A binder for this site on the Streptomyces DUF6919 domain-containing protein had to satisfy several kinds of chemistry at once: strand backbones available for hydrogen bonding, aromatic rings to cover, and charged and polar side chains scattered among them. All structures and outcomes described here were computed, and none was tested by experiment.

Target sequence: MGSVWRESRTIADLGRHMALWLEGSGPSWPGYGADFGYEEDDASHLVPVLAAANRAGFVTVQSQPATDDGRGSRQRAWVEGIVHYRNPIFGRLLDLQRQGFTVIRGSRTPYLVLTEEAGEPHTTLGYRIPRNWRAREWHGVGRHALRELRQHGVSLHLVDTAWGRDDRLWPALAAAIR

Starting minibinder, 66 residues: MERYDLENGKWVEVEELDDGSLILVVKLKGPLVLVKVDPEGKPTIQKLSGYPSVKDVMKAVEELLS

Predicted starting complex, target first:
Amino acid sequence: MGSVWRESRTIADLGRHMALWLEGSGPSWPGYGADFGYEEDDASHLVPVLAAANRAGFVTVQSQPATDDGRGSRQRAWVEGIVHYRNPIFGRLLDLQRQGFTVIRGSRTPYLVLTEEAGEPHTTLGYRIPRNWRAREWHGVGRHALRELRQHGVSLHLVDTAWGRDDRLWPALAAAIR
Amino acid sequence: MERYDLENGKWVEVEELDDGSLILVVKLKGPLVLVKVDPEGKPTIQKLSGYPSVKDVMKAVEELLS
């Protein structure tokens, strides 16, 4: 069956479809291969801001809330996405660094621990991406949208490096995408 | 790289590096996950596609490796 993802032509189209998928109202993102759902996501409180960001053209592919149990299990607030370099929100997303957030531009990232368990790293940036990752990640989207992602998409990571602080990044993101 | 098909459409692809560490590309029920396992067997997530809790993804990966 053809899906709206296969008919996508622009980064903006992908954002609209991603927003609906995050909200449980649209067909599955094909590279993910399942419906976004309550049982598979403990970050449901982020859905409103993520959907808004996607509709504004910051197409998100990964996020996590910040947590800290005080016993060595902790996460930094983090979102990864792609934005068209001509979208007016691109500059505002970069300007989040002026508010004290870590903003990483590009596919090569510095080493940064995002999640710890028992004081040990569970998730880190600084990785090397296999050459076929993009084809798997964006499998099934329209060829024109994929071309636009490749030619005009800027990858961004937005991180609040304060462990467990979940009340700063998301309002700042909401303000930046308006 | 060797591929191991698992239940319910999950799979793992494994590549061993020269230092004895492993690079895994893991397909879970939804997420696609890149995992590095150091020579002592400790996994870390290096990349994932999707929005699941990183803790839930790590738990699932550790179960697959056990």
């Amino acid at each position: 069956m053809g899906s709206v993802w296969r008919e996508s032509r622009t980064i903006a189209d992908l954002g609209r479809h991603m927003a609906l998928w995050l909200e449980g109202s649209g067909p599955s993102w094909p590279g993910y291969g399942a419906d976004f759902g309550y049982e598979e996501d403990d970050a449901s409180h982020l859905v409103p801001v993520l959907a808004a960001a996607n509709r504004a053209g910051f197409v998100t592919v990964q996020s996590q809330p910040a947590t800290d149990d005080g016993r060595g299990s902790r996460q930094r607030a983090w979102v990864e996405g792609i934005v068209h370099y001509r979208n007016p929100i691109f500059g505002r997303l970069l300007d989040l660094q002026r508010q004290g957030f870590t903003v990483i531009r590009g596919s090569r990232t510095p080493y940064l621990v995002l999640t710890e368990e028992a004081g040990e790293p569970h998730t880190t940036l600084g990785y090397r991406i296999p050459r076929n990752w993009r084809a798997r990640e964006w499998h099934g989207v329209g060829r024109h949208a994929l071309r636009e992602l490749r030619q005009h998409g800027v990858s961004l990571h937005l991180v609040d490096t304060a462990w467990g602080r979940d009340d700063r990044l998301w309002p700042a993101l909401a303000a930046a995408i308006r | 790289m060797e591929r191991y098909d698992l239940e319910n459409g999950k799979w793992v692809e494994v590549e061993e590096l020269d230092d004895g560490s492993l690079i895994l590309v893991v397909k879970l029920k939804g997420p696609l996950v890149l995992v590095k396992v150091d020579p002592e067997g400790k996994p870390t997530i290096q990349k994932l596609s999707g929005y699941p809790s990183v803790k839930d993804v790590m738990k699932a990966v550790e179960e697959l490796l056990s």

The binder's fifth strand paired through the I45 backbone with target H122 and T124. In the following loop, binder Y51 lay against target W21, L22 and T60 through S63, while binder L32 and L34 covered target W133. Each variant was compared with the parent sequence, the best design up to that point, and all substitutions were in the binder.

K36→H with L48→R left predicted affinity essentially unchanged, and neither was kept. On the fourth strand, H36 reached target Y127, where lysine had lacked a lasting partner. On the fifth, R48 replaced leucine's packing against target Q62 with a backbone hydrogen bond to it. Binder Y51 lost some contact with target L50 and T60, possibly offsetting the gains.

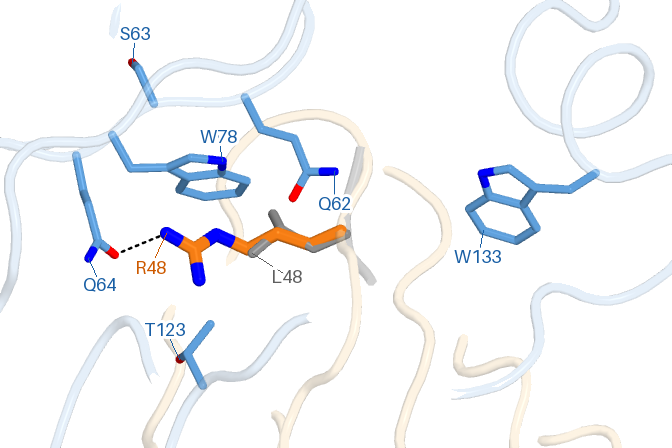
L48→R amid target Q62, Q64, W78 and T123, with the old side chain in gray, the new in orange and target residues in blue. Here and below, any dashes link polar atoms that lie close in one sampled model; a bond that most other predictions lack is treated as absent in the text.

Combining K36→H, K47→Y and Y51→H was computed to be favorable, and this became the parent sequence. H36 again met target Y127. On the fifth strand, Y47 gave up lysine's salt bridge to target E80 and settled against target Q62, W78 and T123. The smaller H51 ring left target W21 but kept hydrogen bonding to target T60 and added target S63. Histidine can both donate and accept hydrogen bonds, which plausibly suited these hydroxyls, although its effect was not isolated.

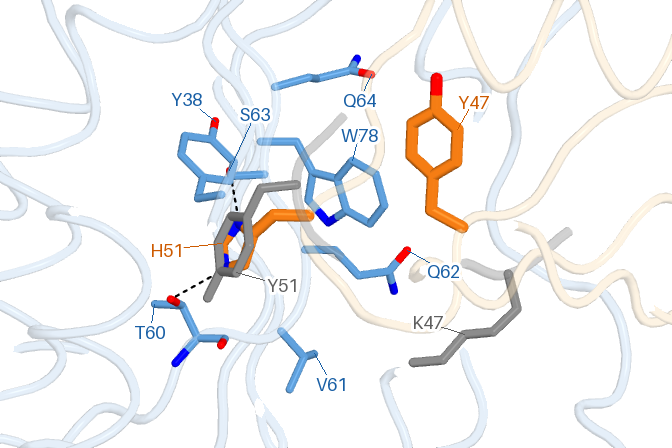
Y51→H and K47→Y with target Y38, T60, Q62, S63 and W78.

With Y47→H and L48→V, predicted affinity was higher, and both were carried forward. H47 left target W78 and T123 and formed hydrogen bonds with target E80, W133 and E137, suggesting that a compact polar ring suited this acidic spot. V48 retained the backbone bond to target Q62 and leaned on that residue instead of target I129.

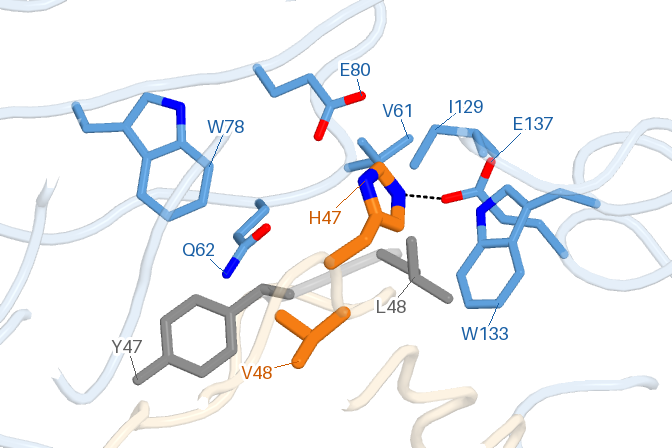
Y47→H and L48→V with target Q62, E80, W133 and E137.

The variant carrying L32→M, I45→T and Q46→N was a poorer predicted binder and was dropped. M32, on the fourth strand, extended its reach to target E137. T45 preserved the strand pairing, and its neighbor N46 still bonded to target T124 while adding the backbone of target Y127. These contacts did not explain the decline, though binder H51 lost bonds to target S63 and the T60 backbone.

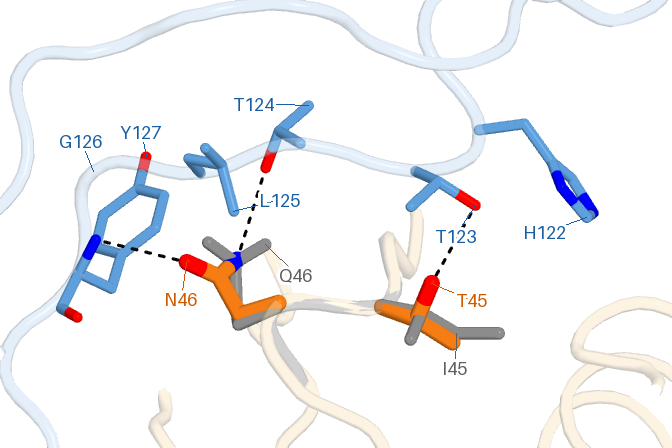
Q46→N and I45→T alongside target H122 through Y127.

The loop substitutions P31→A and S53→I were computed to be unfavorable, so the parent sequence stood. A31 kept proline's contact with target F36 but not Y32, and binder K27 lost its bond to the target Y32 backbone. Position 53 only grazed the target with either side chain. Proline's rigidity may have helped hold its loop in place.

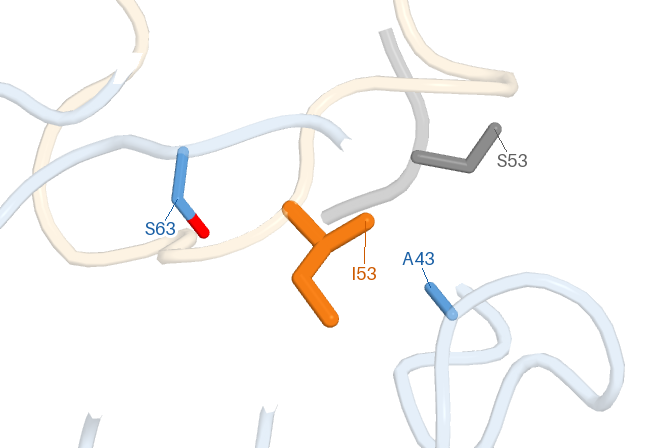
S53→I near target A43 and S63, with the old binder superimposed on the new pose.

Predicted affinity was lower with M58→V and A60→H in the helix, and neither was retained. V58 touched target H122 as methionine had, and H60 added contact with target F36. Binder D56, however, came close to target E40, so repulsion between acids may have contributed.

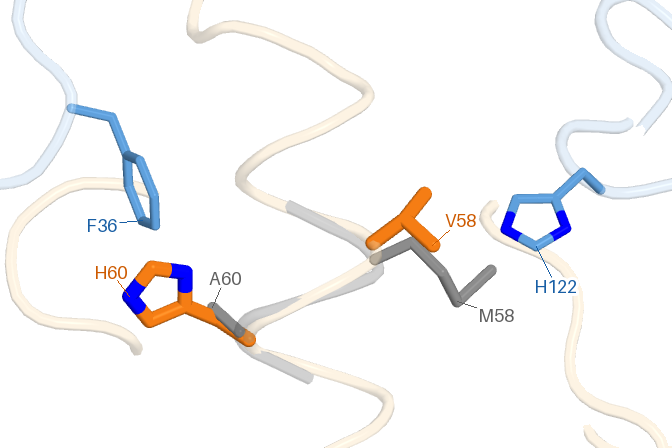
M58→V and A60→H with target F36 and H122.

R3→K with G30→V was expected to give a much weaker binder and was discarded. On the first strand, K3 removed a close approach to the like-charged target R136, which should not itself hurt. In the loop, V30 lost glycine's backbone bond to target Y32, and binder K27 let go of the target G31 and Y32 backbones. Glycine permits conformations that valine resists, making the loop the likelier cause.

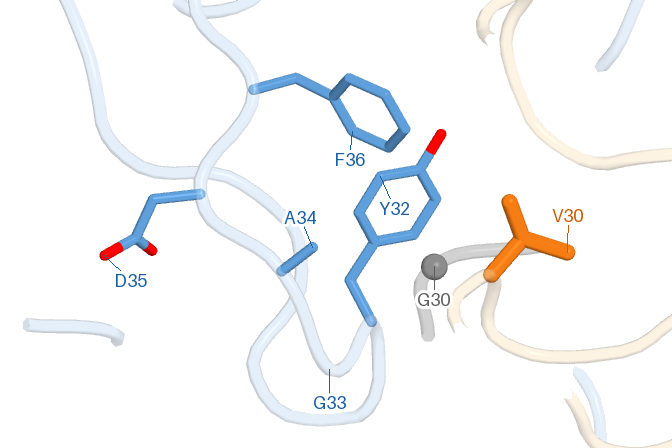
G30→V beside target Y32 through F36.

V25→Y and L32→V together were computed to be strongly unfavorable and were not kept. On the third strand, Y25 pressed against target P130 and W133, which valine had only brushed. The shorter V32 held target W133 but no longer reached target R136, and binder S49 lost its bond to target E137. Redistributing bulk may have changed how the sheet sat on this helix.

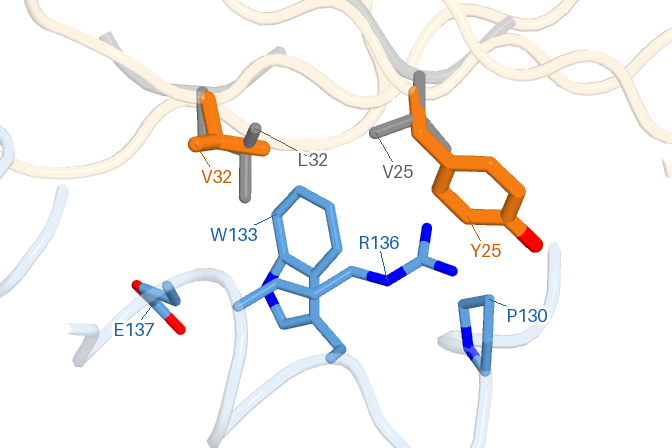
V25→Y and L32→V with target P130, W133, R136 and E137.

T44→V with V48→R produced a much better predicted binder, which became the parent sequence. On the fifth strand, swapping threonine's hydroxyl for a methyl extended packing from target P121 and H122 to T124 and Y127. R48 kept the backbone bond to target Q62, while its long polar side chain bonded to target Q64 and T123. Arginine had lacked those side-chain bonds in the earlier neutral variant, so any benefit probably depended on its neighbors.

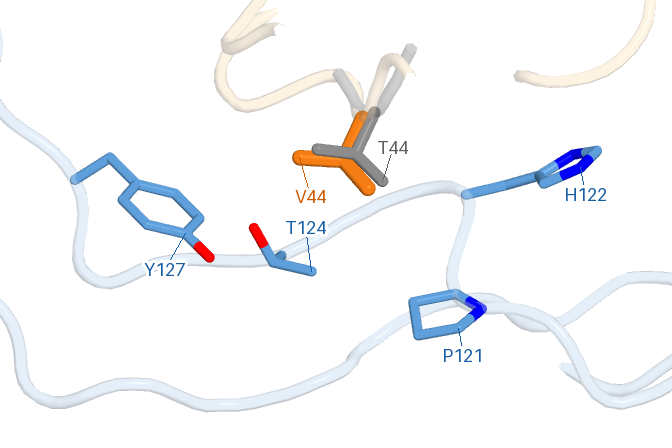
T44→V among target P121, H122, T124 and Y127.

Predicted affinity was far lower for P31→A with V44→I, and both were rejected. The larger I44 lost contact with target Y127, hinting at a size limit. A31 largely withdrew from target Y32, and binder K27 lost its bond there, as in the earlier variant lacking this proline.

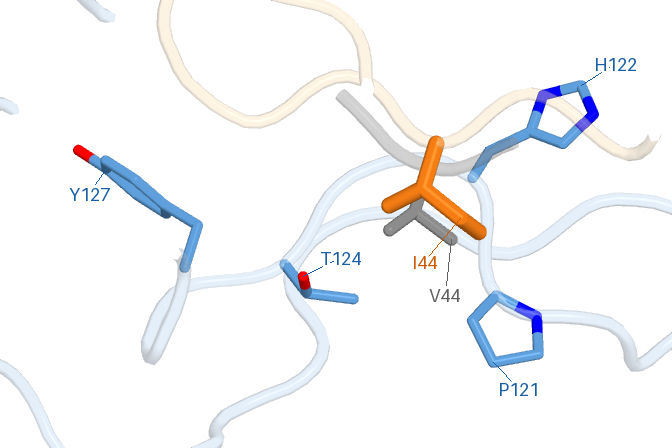
V44→I with target P121, H122, T124 and Y127.

E15→W, K42→Y and H51→I made a far poorer predicted binder, which was set aside. Previously, E15 on the second strand and K42 on the fifth had formed salt bridges with target R128 and E120, respectively, and H51 had bonded to target T60 and S63. The replacements lacked the chemistry for those interactions, but the variant could not be placed reliably, so its contacts were unknown.

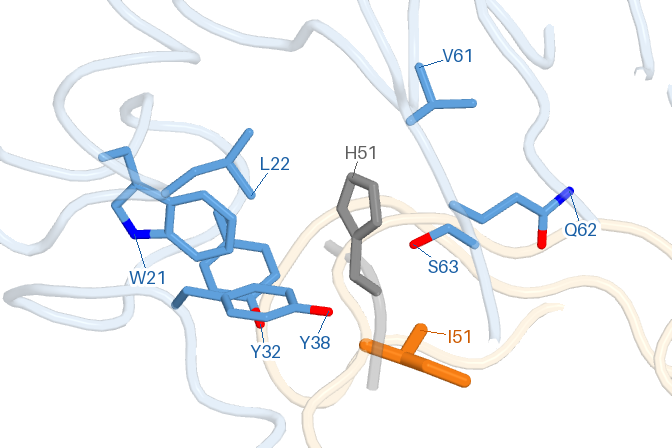
H51→I near target W21, L22, Y38 and S63, with the variant superimposed on the earlier design's pose.

A weaker binder was expected from E15→S, Q46→A and R48→I, leaving the parent sequence in place. S15 lost the salt bridge to target R128. A46 still touched target Y127 but lost the bonds to the target Y127 and R128 backbones, and I48 kept only its backbone bond to target Q62. Each substitution removed polar interactions, so the cost may have been shared.

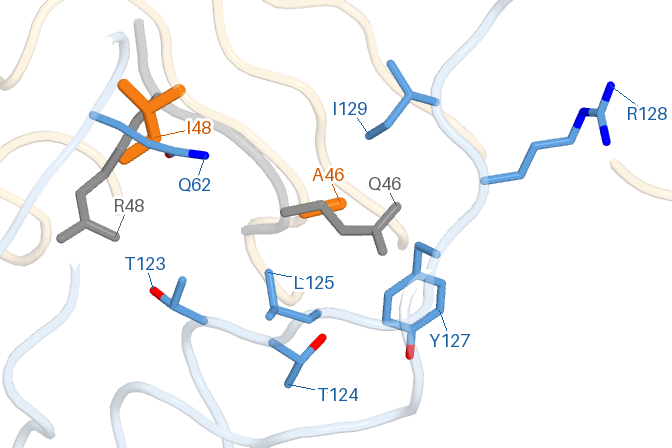
Q46→A and R48→I with target Q62, T123, Y127 and R128.

The combination of H47→R, H51→Y and P52→R was computed to be highly unfavorable and was dropped. R47 formed a salt bridge with target E80 but lost hydrogen bonds to target Q62 and E137. Y51 retained only target Y38, and loop position 52 stayed peripheral. Because tyrosine had fitted extensively in the starting design, its displacement may have reflected altered surroundings, including loss of the adjacent proline.

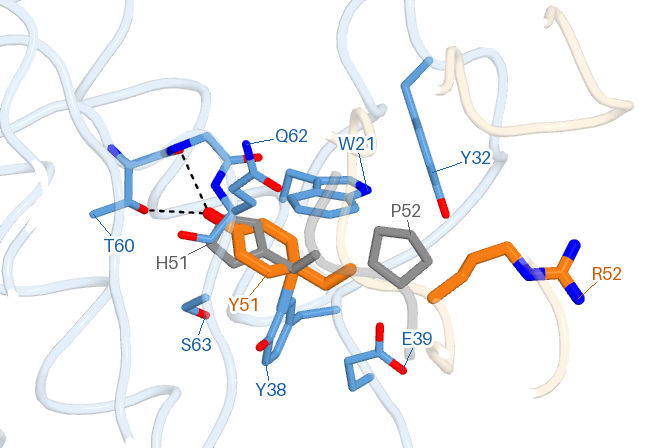
H51→Y and P52→R with target Y38, E39 and T60 through S63.

After E15→Q and S53→E, predicted affinity was much lower, and neither was adopted. Neutral Q15 lost the salt bridge to target R128. E53 lost serine's packing and backbone bond with target E40, plausibly because the two acids repelled each other.

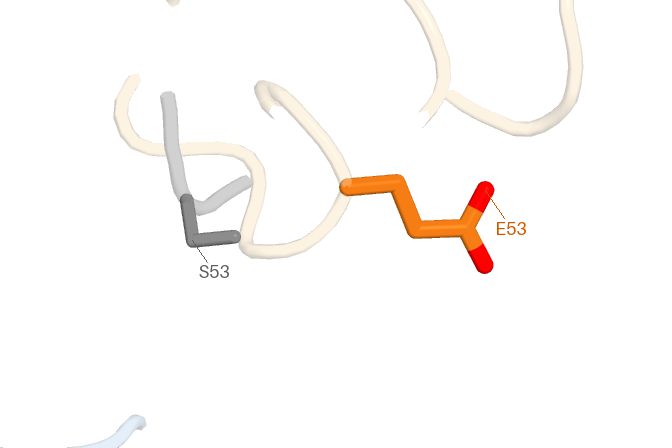
S53→E, with the old binder superimposed on the new pose and no target residue near enough to draw.

Pairing R48→V with H51→D was expected to yield a far weaker binder, and the pair was not kept. V48 lost the bonds to target Q64 and T123. D51 merely skimmed target S63, abandoning histidine's packing and hydrogen bonds, and binder V54 parted from target T115. A short carboxylate is costly to bury and probably could not stand in for the ring.

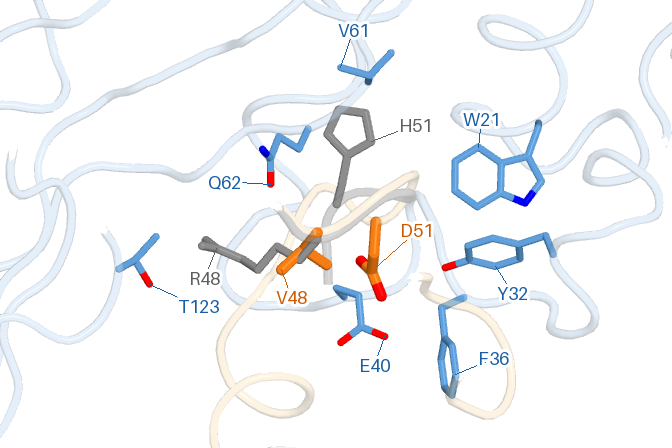
H51→D and R48→V with target W21, E40, V61, Q62 and T123.

The best design overall carried K36→H, T44→V, K47→H, L48→R and Y51→H. It was a much better predicted binder than the start, with a confidently modelled interface.

Final sequence: MERYDLENGKWVEVEELDDGSLILVVKLKGPLVLVHVDPEGKPVIQHRSGHPSVKDVMKAVEELLS

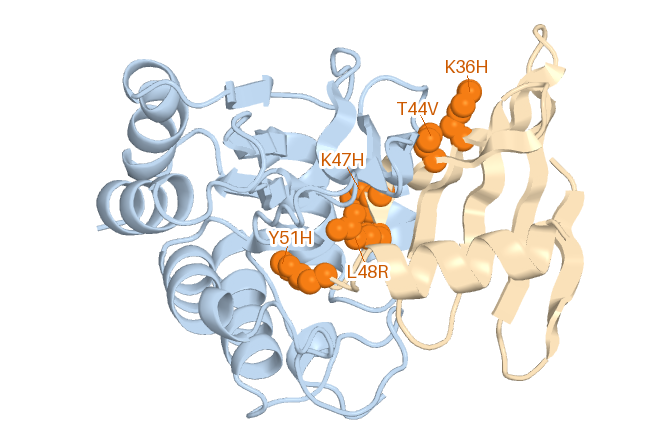
The whole final complex, with the target in pale blue, the binder in pale orange and side chains that differ from the start as orange spheres.

The predictions favored a binder anchored by its fifth strand and the following loop, with backbone bonds from I45 to target H122 and T124 and from G50 to target V61. Along that stretch they favored a small hydrophobic valine at 44 and hydrogen-bonding side chains nearby: glutamine at 46, histidine at 47 for target E80 and E137, arginine at 48 for target Q64 and T123, and histidine at 51 for target T60 and S63. Around this core, binder L32 and L34 covered target W133, binder H36 met target Y127, and binder E13, E15 and K42 paired with target R136, R128 and E120.

Because substitutions came in groups, the cautions are inferences. The predictions disfavored variants that replaced binder G30 or P31, removed the charge at 15, combined more bulk at 25 with less at 32, enlarged V44, left position 51 without a ring, or brought an acid near target E40.